The target is a K-box domain-containing protein from Quercus lobata.

Target sequence: MENGFSSPRSESFPAGLRFSLLMMIQHGSKFLKRCSRSVLMMISYREYLKLKARFESLQQTQRNLLGEDLGPLNTNDLERLERQLDSALKQARSTKCRLIL

Starting minibinder sequence: GMEEEILEALEEQREFLPKSEDAEEIFEEIKEEHVKELLKFGKEIEEASKKASKKDRRLYKRIFKKAVELVAQWAVIEVHLIVEAKRLFEAAQ

The structures are computed, and every effect on binding is a judgment drawn from a model's assessment of the interface, not a measurement.

Trial 1. With the starting design as the parent, what does E37→Y/Q73→D do?

Prediction: The modelled interaction is about as strong as before, so the parent stays. On binder helix 2, position 37 trades a salt bridge with target R18 for contact with target F13 and L66. On helix 3, D73 replaces a hydrogen bond to target K96 with salt bridges to target R93 and K96. These gains and losses may cancel.

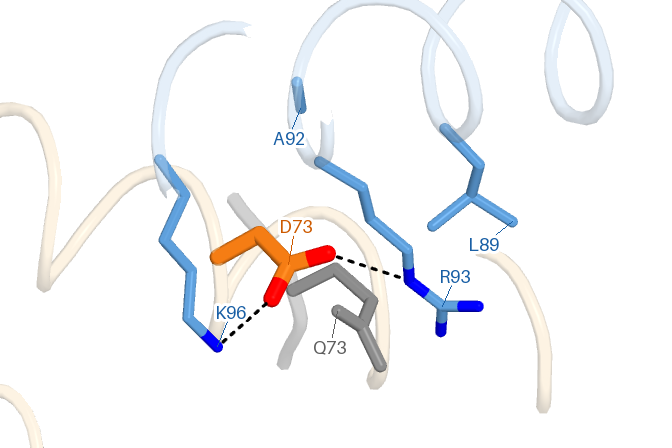
Q73→D is shown near target L89, A92, R93 and K96, with the old side chain gray, the new one orange and target residues blue. Here and below, any dashes link polar atoms that lie close in one sampled model; the text follows the consensus of the predictions, so the two can differ.

Trial 2. What happens with Q73→N/R87→E, both on helix 3?

Prediction: The binder is predicted to bind better, and this becomes the parent. The shorter N73 keeps the hydrogen bond to target K96, while position 87 has no consistent contact before or after. Binder E78 and I82 now reach target F55, and E78 hydrogen-bonds to target Q59. The helix may sit more snugly, but neither mutation can be credited alone.

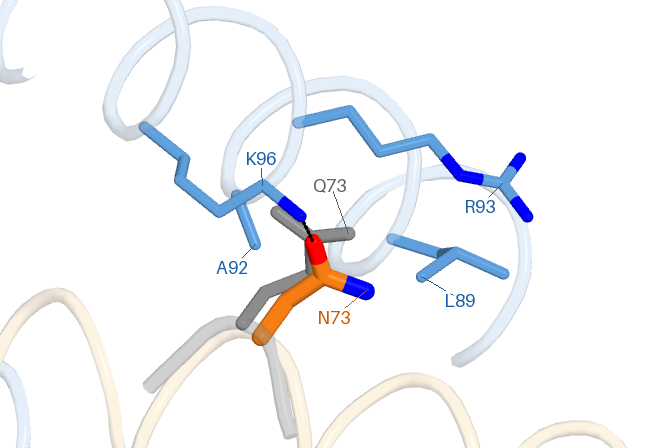
Q73→N is shown with target L89, A92, R93 and K96.

Trial 3. How does I63→L/L81→F, also on helix 3, compare with the parent?

Prediction: The modelled interaction gets weaker, and the pair is dropped. Binder L63 keeps target L81, E82 and L85 but loses L78. Binder L81 lay against target R54 and F55, whereas the phenylalanine only grazes target L51. The binder also moves on the target, suggesting that shape matters here as well as hydrophobicity.

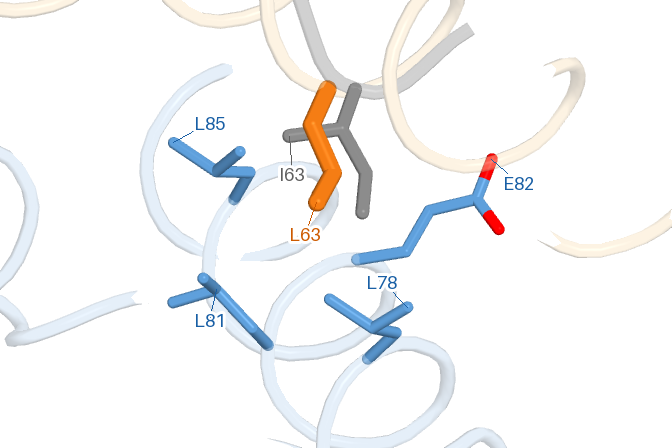
I63→L is shown with target L78, L81, E82 and L85.

Trial 4. What is the effect of I30→Y on helix 2?

Prediction: It is predicted to diminish binding and is not kept. Binder I30 has no regular partner, and the tyrosine merely brushes target S20. Binder I82 gains target M24 while binder A85 loses target Y48, so the larger ring may nudge helix 3, though the contacts do not clearly explain the result.

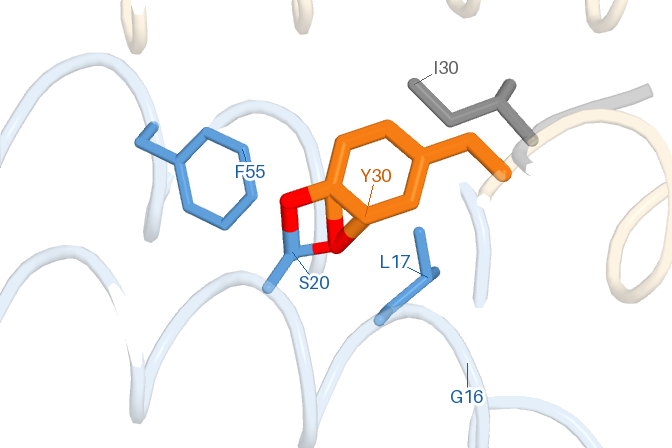
I30→Y is shown with target G16, L17, S20 and F55.

Trial 5. What about L59→F/E84→R on helix 3?

Prediction: This variant is predicted to bind worse, and the parent stands. Binder F59 adds target T75 and L78 to its contact with E79, but R84 gives up the glutamate's contact with target L51. The salt bridge from binder K55 to target E79 also goes, as does the contact of binder I82 with target F55. These losses may outweigh the ring's wider reach.

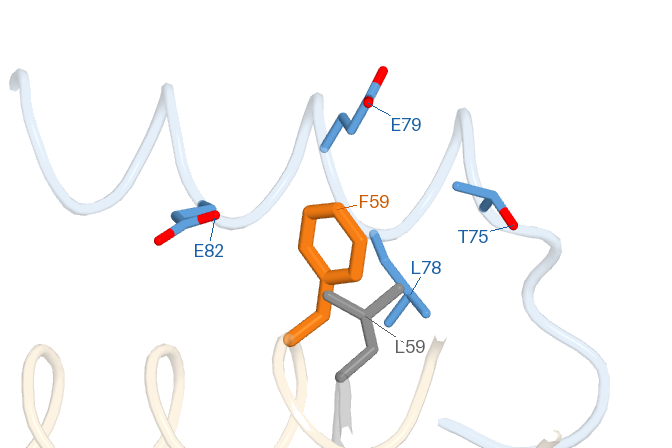
L59→F is shown with target T75, L78, E79 and E82.

Trial 6. What does F41→Y do on helix 2?

Prediction: It is predicted to boost binding and is carried forward. Binder F41 touched target L66 and L70, while the tyrosine keeps only L66 and forms no new hydrogen bond. This mutation alone is responsible, but the contacts do not reveal why. Perhaps a hydroxyl suits a partly exposed position.

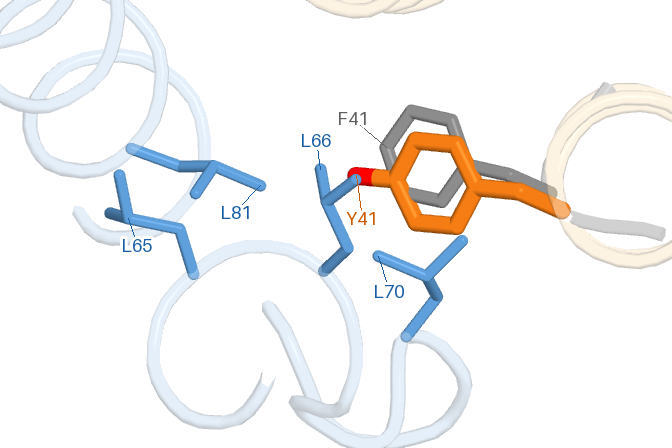
F41→Y is shown with target L65, L66, L70 and L81.

Trial 7. How does Y60→F/E69→Q/F89→E on helix 3 fare?

Prediction: The modelled interaction weakens, so all three are discarded. Binder F60 still meets target L78. Q69 stays against target L89 but, being neutral, loses the salt bridge to target R93. Binder F89 rested on target M24 and F31, whereas the glutamate only skims R34. Putting a charge in place of that hydrophobic contact is a plausible cost, though it is not tested alone.

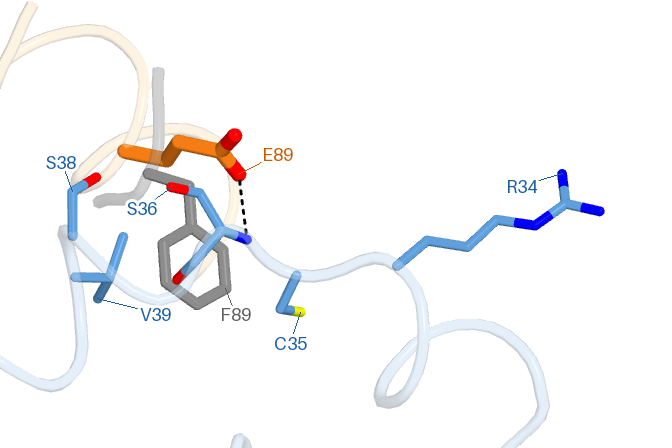
F89→E is shown with target R34, C35, S36, S38 and V39, with the old binder superimposed on the new pose.

Trial 8. What follows from shortening a helix 3 side chain with E78→D?

Prediction: The binder is predicted to bind worse, and E78 stays. The glutamate lay along target F55 and L58 and hydrogen-bonded to Q59, while the aspartate hardly reaches target L17 and L58. Binder I77 also loses target L58, and binder L81 and I82 lose F55. The charge is unchanged, so length is the likely issue.

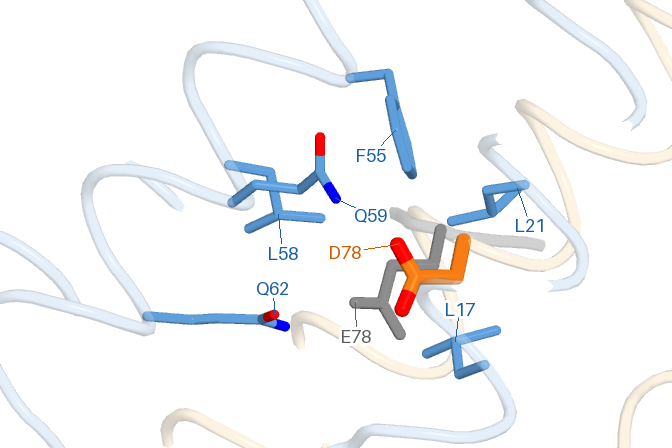
E78→D is shown with target L17, L21, F55, L58, Q59 and Q62.

Trial 9. What comes of I45→V/E69→L/W74→L?

Prediction: The modelled interaction gets stronger, making this the new parent. On helix 2, V45 retains target L70. On helix 3, L69 keeps target L89 but forfeits the salt bridge to R93. Binder W74 touched target L58, T61, Q62 and L65, whereas the leucine fits among F55, L58, Q62 and A92. Binder A67 gains target L66, and binder L70 and V71 gain Q62. Removing the bulky ring may let the helix settle closer, though the three mutations share the credit.

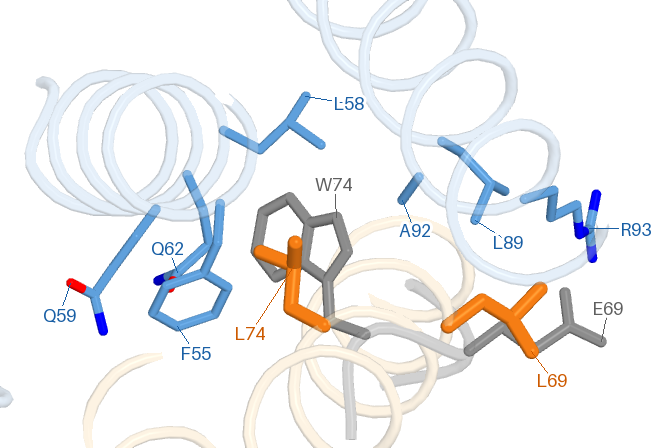
W74→L and E69→L are shown with target F55, L58, Q59, Q62, L89, A92 and R93.

Trial 10. What does the model make of E29→Y/L74→P/I82→V?

Prediction: This design is predicted to bind far worse and is set aside. It docks in another orientation altogether. Binder P74 loses all the leucine's partners and only grazes target C97 and L101. V82 leaves target L17 for V39, I43 and L99, while Y29 on helix 2 moves from the fringe of target P14 and G16 to M24 and H27. Proline lacks the backbone hydrogen a helix needs, so disruption of helix 3 is the likeliest cause.

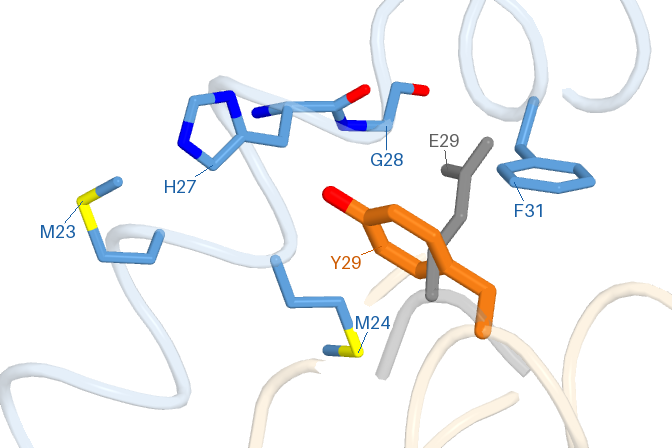
E29→Y is shown with target M23, M24, H27, G28 and F31, with the old binder overlaid on the new pose.

Trial 11. How does L38→Y on helix 2 affect the interface?

Prediction: It is predicted to diminish binding, so the leucine remains. Binder L38 only brushed target L66, while the tyrosine rests against it and hydrogen-bonds to target Q62. However, binder A67 and V71 lose those same target residues. The ring appears to compete with helix 3 for this surface.

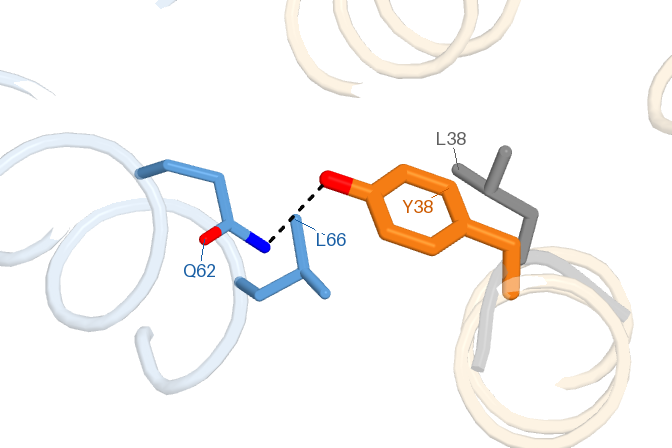
L38→Y is shown with target Q62 and L66.

Trial 12. What happens when helix 3 carries L69→R?

Prediction: The modelled interaction is essentially unchanged, and the parent is retained. The arginine still lies against target L89, though it brings a positive charge near target R93. Its long, flexible chain may supply the nonpolar contact while limiting the repulsion.

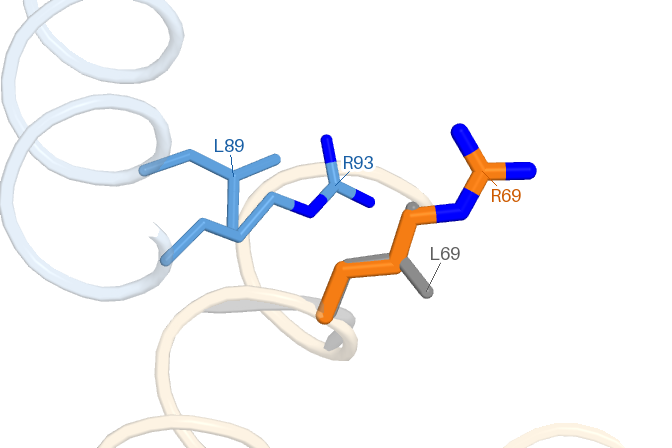
L69→R is shown with target L89 and R93.

Trial 13. How does I30→W/I63→Y/A91→I fare?

Prediction: The modelled interaction gets weaker, and none is kept. W30 on helix 2 finds no lasting partner. On helix 3, I91 firms up a faint contact with target M41, and Y63 hydrogen-bonds to the backbone of target L65 but loses target L78. The binder moves, and its L59 loses target E79. Both replacements of I63 give up target L78, which hints that isoleucine fits best, though neither is tested alone.

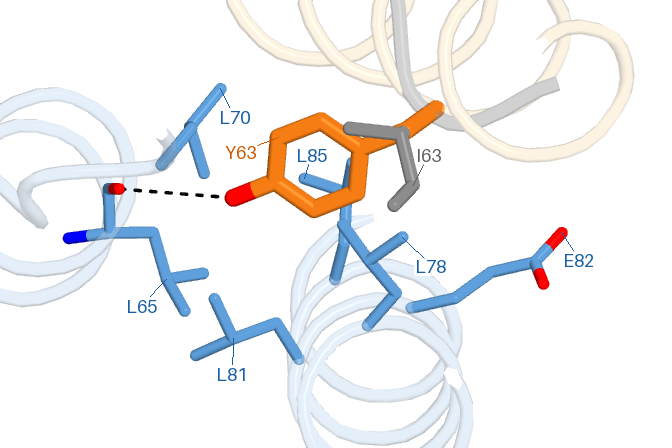
I63→Y is shown with target L65, L70, L78, L81, E82 and L85.

Trial 14. What do the charge-preserving mutations K66→R/E84→D do on helix 3?

Prediction: The design is predicted to bind about as well, and the parent stays. Binder R66 keeps the salt bridges to target E82 and D86, though without the lysine's close packing. The shorter D84 draws back from target Y48. Positive charge at 66 seems to matter more than which residue supplies it.

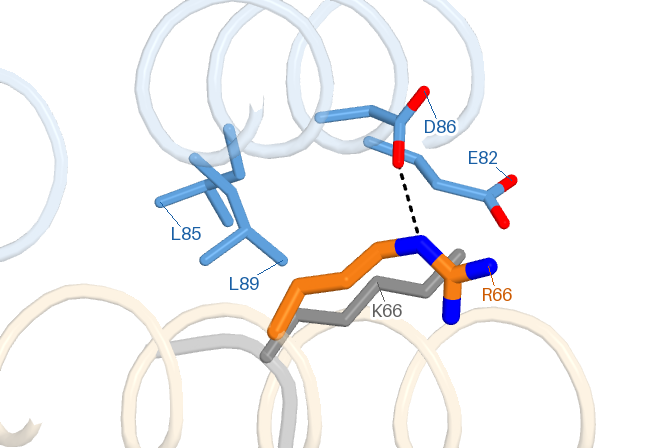
K66→R is shown with target E82, L85, D86 and L89.

Trial 15. And what of E33→D/E78→L/A92→V?

Prediction: Predicted binding holds level, so these are not adopted. Position 33 on helix 2 has no consistent partner either way. On helix 3, binder V92 loses the alanine's contact with target F31 and its backbone hydrogen bond to R34. Binder L78 meets target F55 just as the glutamate did. Together with trial 8, this suggests that position 78 needs nonpolar reach more than charge.

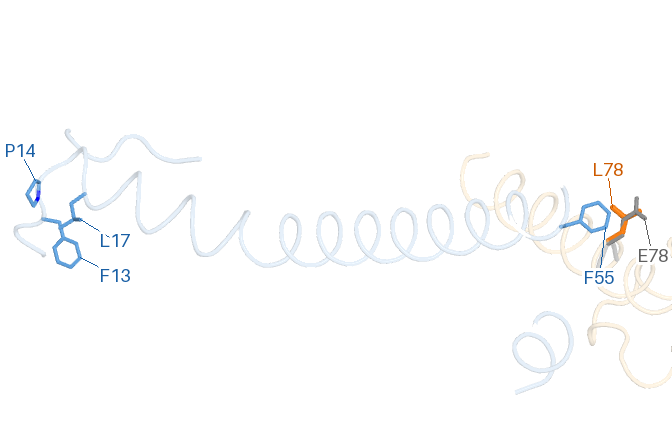
E78→L is shown with target F13, P14, L17 and F55.

Trial 16. What does H80→A do on helix 3?

Prediction: The modelled strength stays much the same, and the parent keeps H80. Alanine still touches target L99, so the ring appears dispensable. The binder does shift, with its N73, L81 and L88 losing packing against target K96, L51 and S44, respectively. The contacts do not explain why this costs so little.

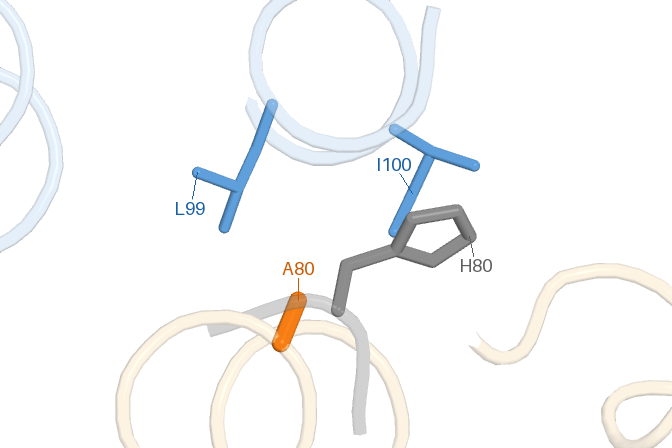
H80→A is shown with target L99 and I100.

Trial 17. How does L74→I/F89→Y on helix 3 compare?

Prediction: It is predicted to bind about equally well and does not replace the parent. Binder I74 keeps target F55, L58 and Q62 but loses A92. Binder Y89 settles against target M24 and F31, where this parent's phenylalanine only skimmed H27 and F31. A small loss may offset a small gain.

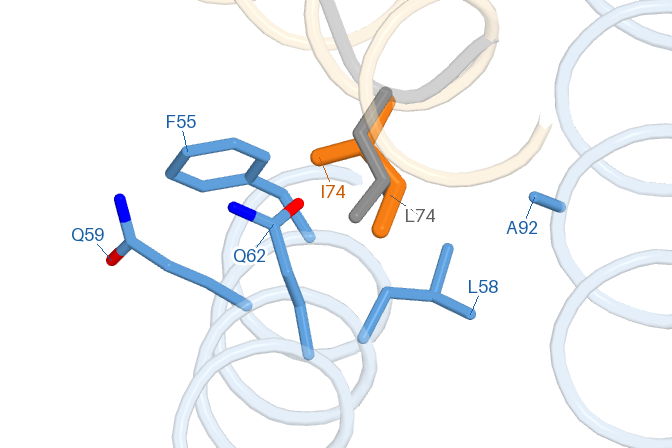
L74→I is shown with target F55, L58, Q59, Q62 and A92.

The best design overall comes from trial 9 and carries F41→Y/I45→V/E69→L/Q73→N/W74→L/R87→E. It is predicted to bind far better than the start, with a confidently modelled interface.

Final sequence: GMEEEILEALEEQREFLPKSEDAEEIFEEIKEEHVKELLKYGKEVEEASKKASKKDRRLYKRIFKKAVLLVANLAVIEVHLIVEAKELFEAAQ

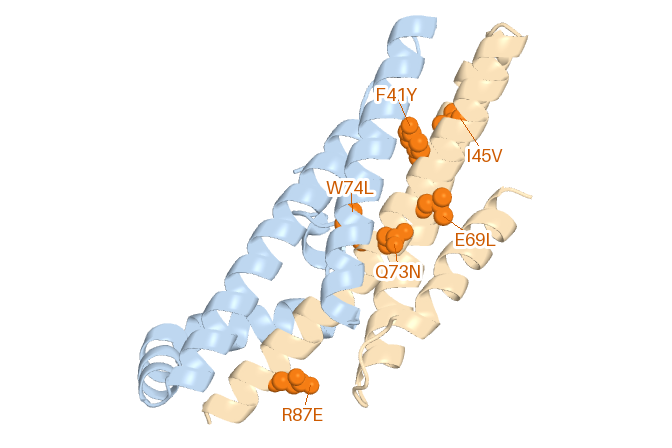
The whole final complex is shown with the target pale blue, the binder pale orange and side chains that differ from the start as orange spheres.

The predictions favor an unbroken helix 3 with a mostly aliphatic face. Binder L59 and I63 cover the patch around target L78, while binder L70, L74 and I77 span target F55, L58, Q62 and the stretch from A88 to L99. Binder L81 and L88 continue the interface around target Y48. At binder position 74, leucine or isoleucine suits the models, and position 78 appears to need enough length to reach target F55.

Around this face, the favored design has a positive residue at binder 66 for target E82 and D86, and hydrogen-bonding side chains at binder 13 and 73 for target K96. Tyrosine is preferred over phenylalanine at binder 41, beside target L66, while positions 69 and 80 are more permissive.

The predictions argue against tyrosine at binder 30 or 38 and aspartate at 78. Less certainly, because these come only in combinations, they discourage proline at 74, replacing I63, phenylalanine at 59 or 81, arginine at 84 and glutamate at 89.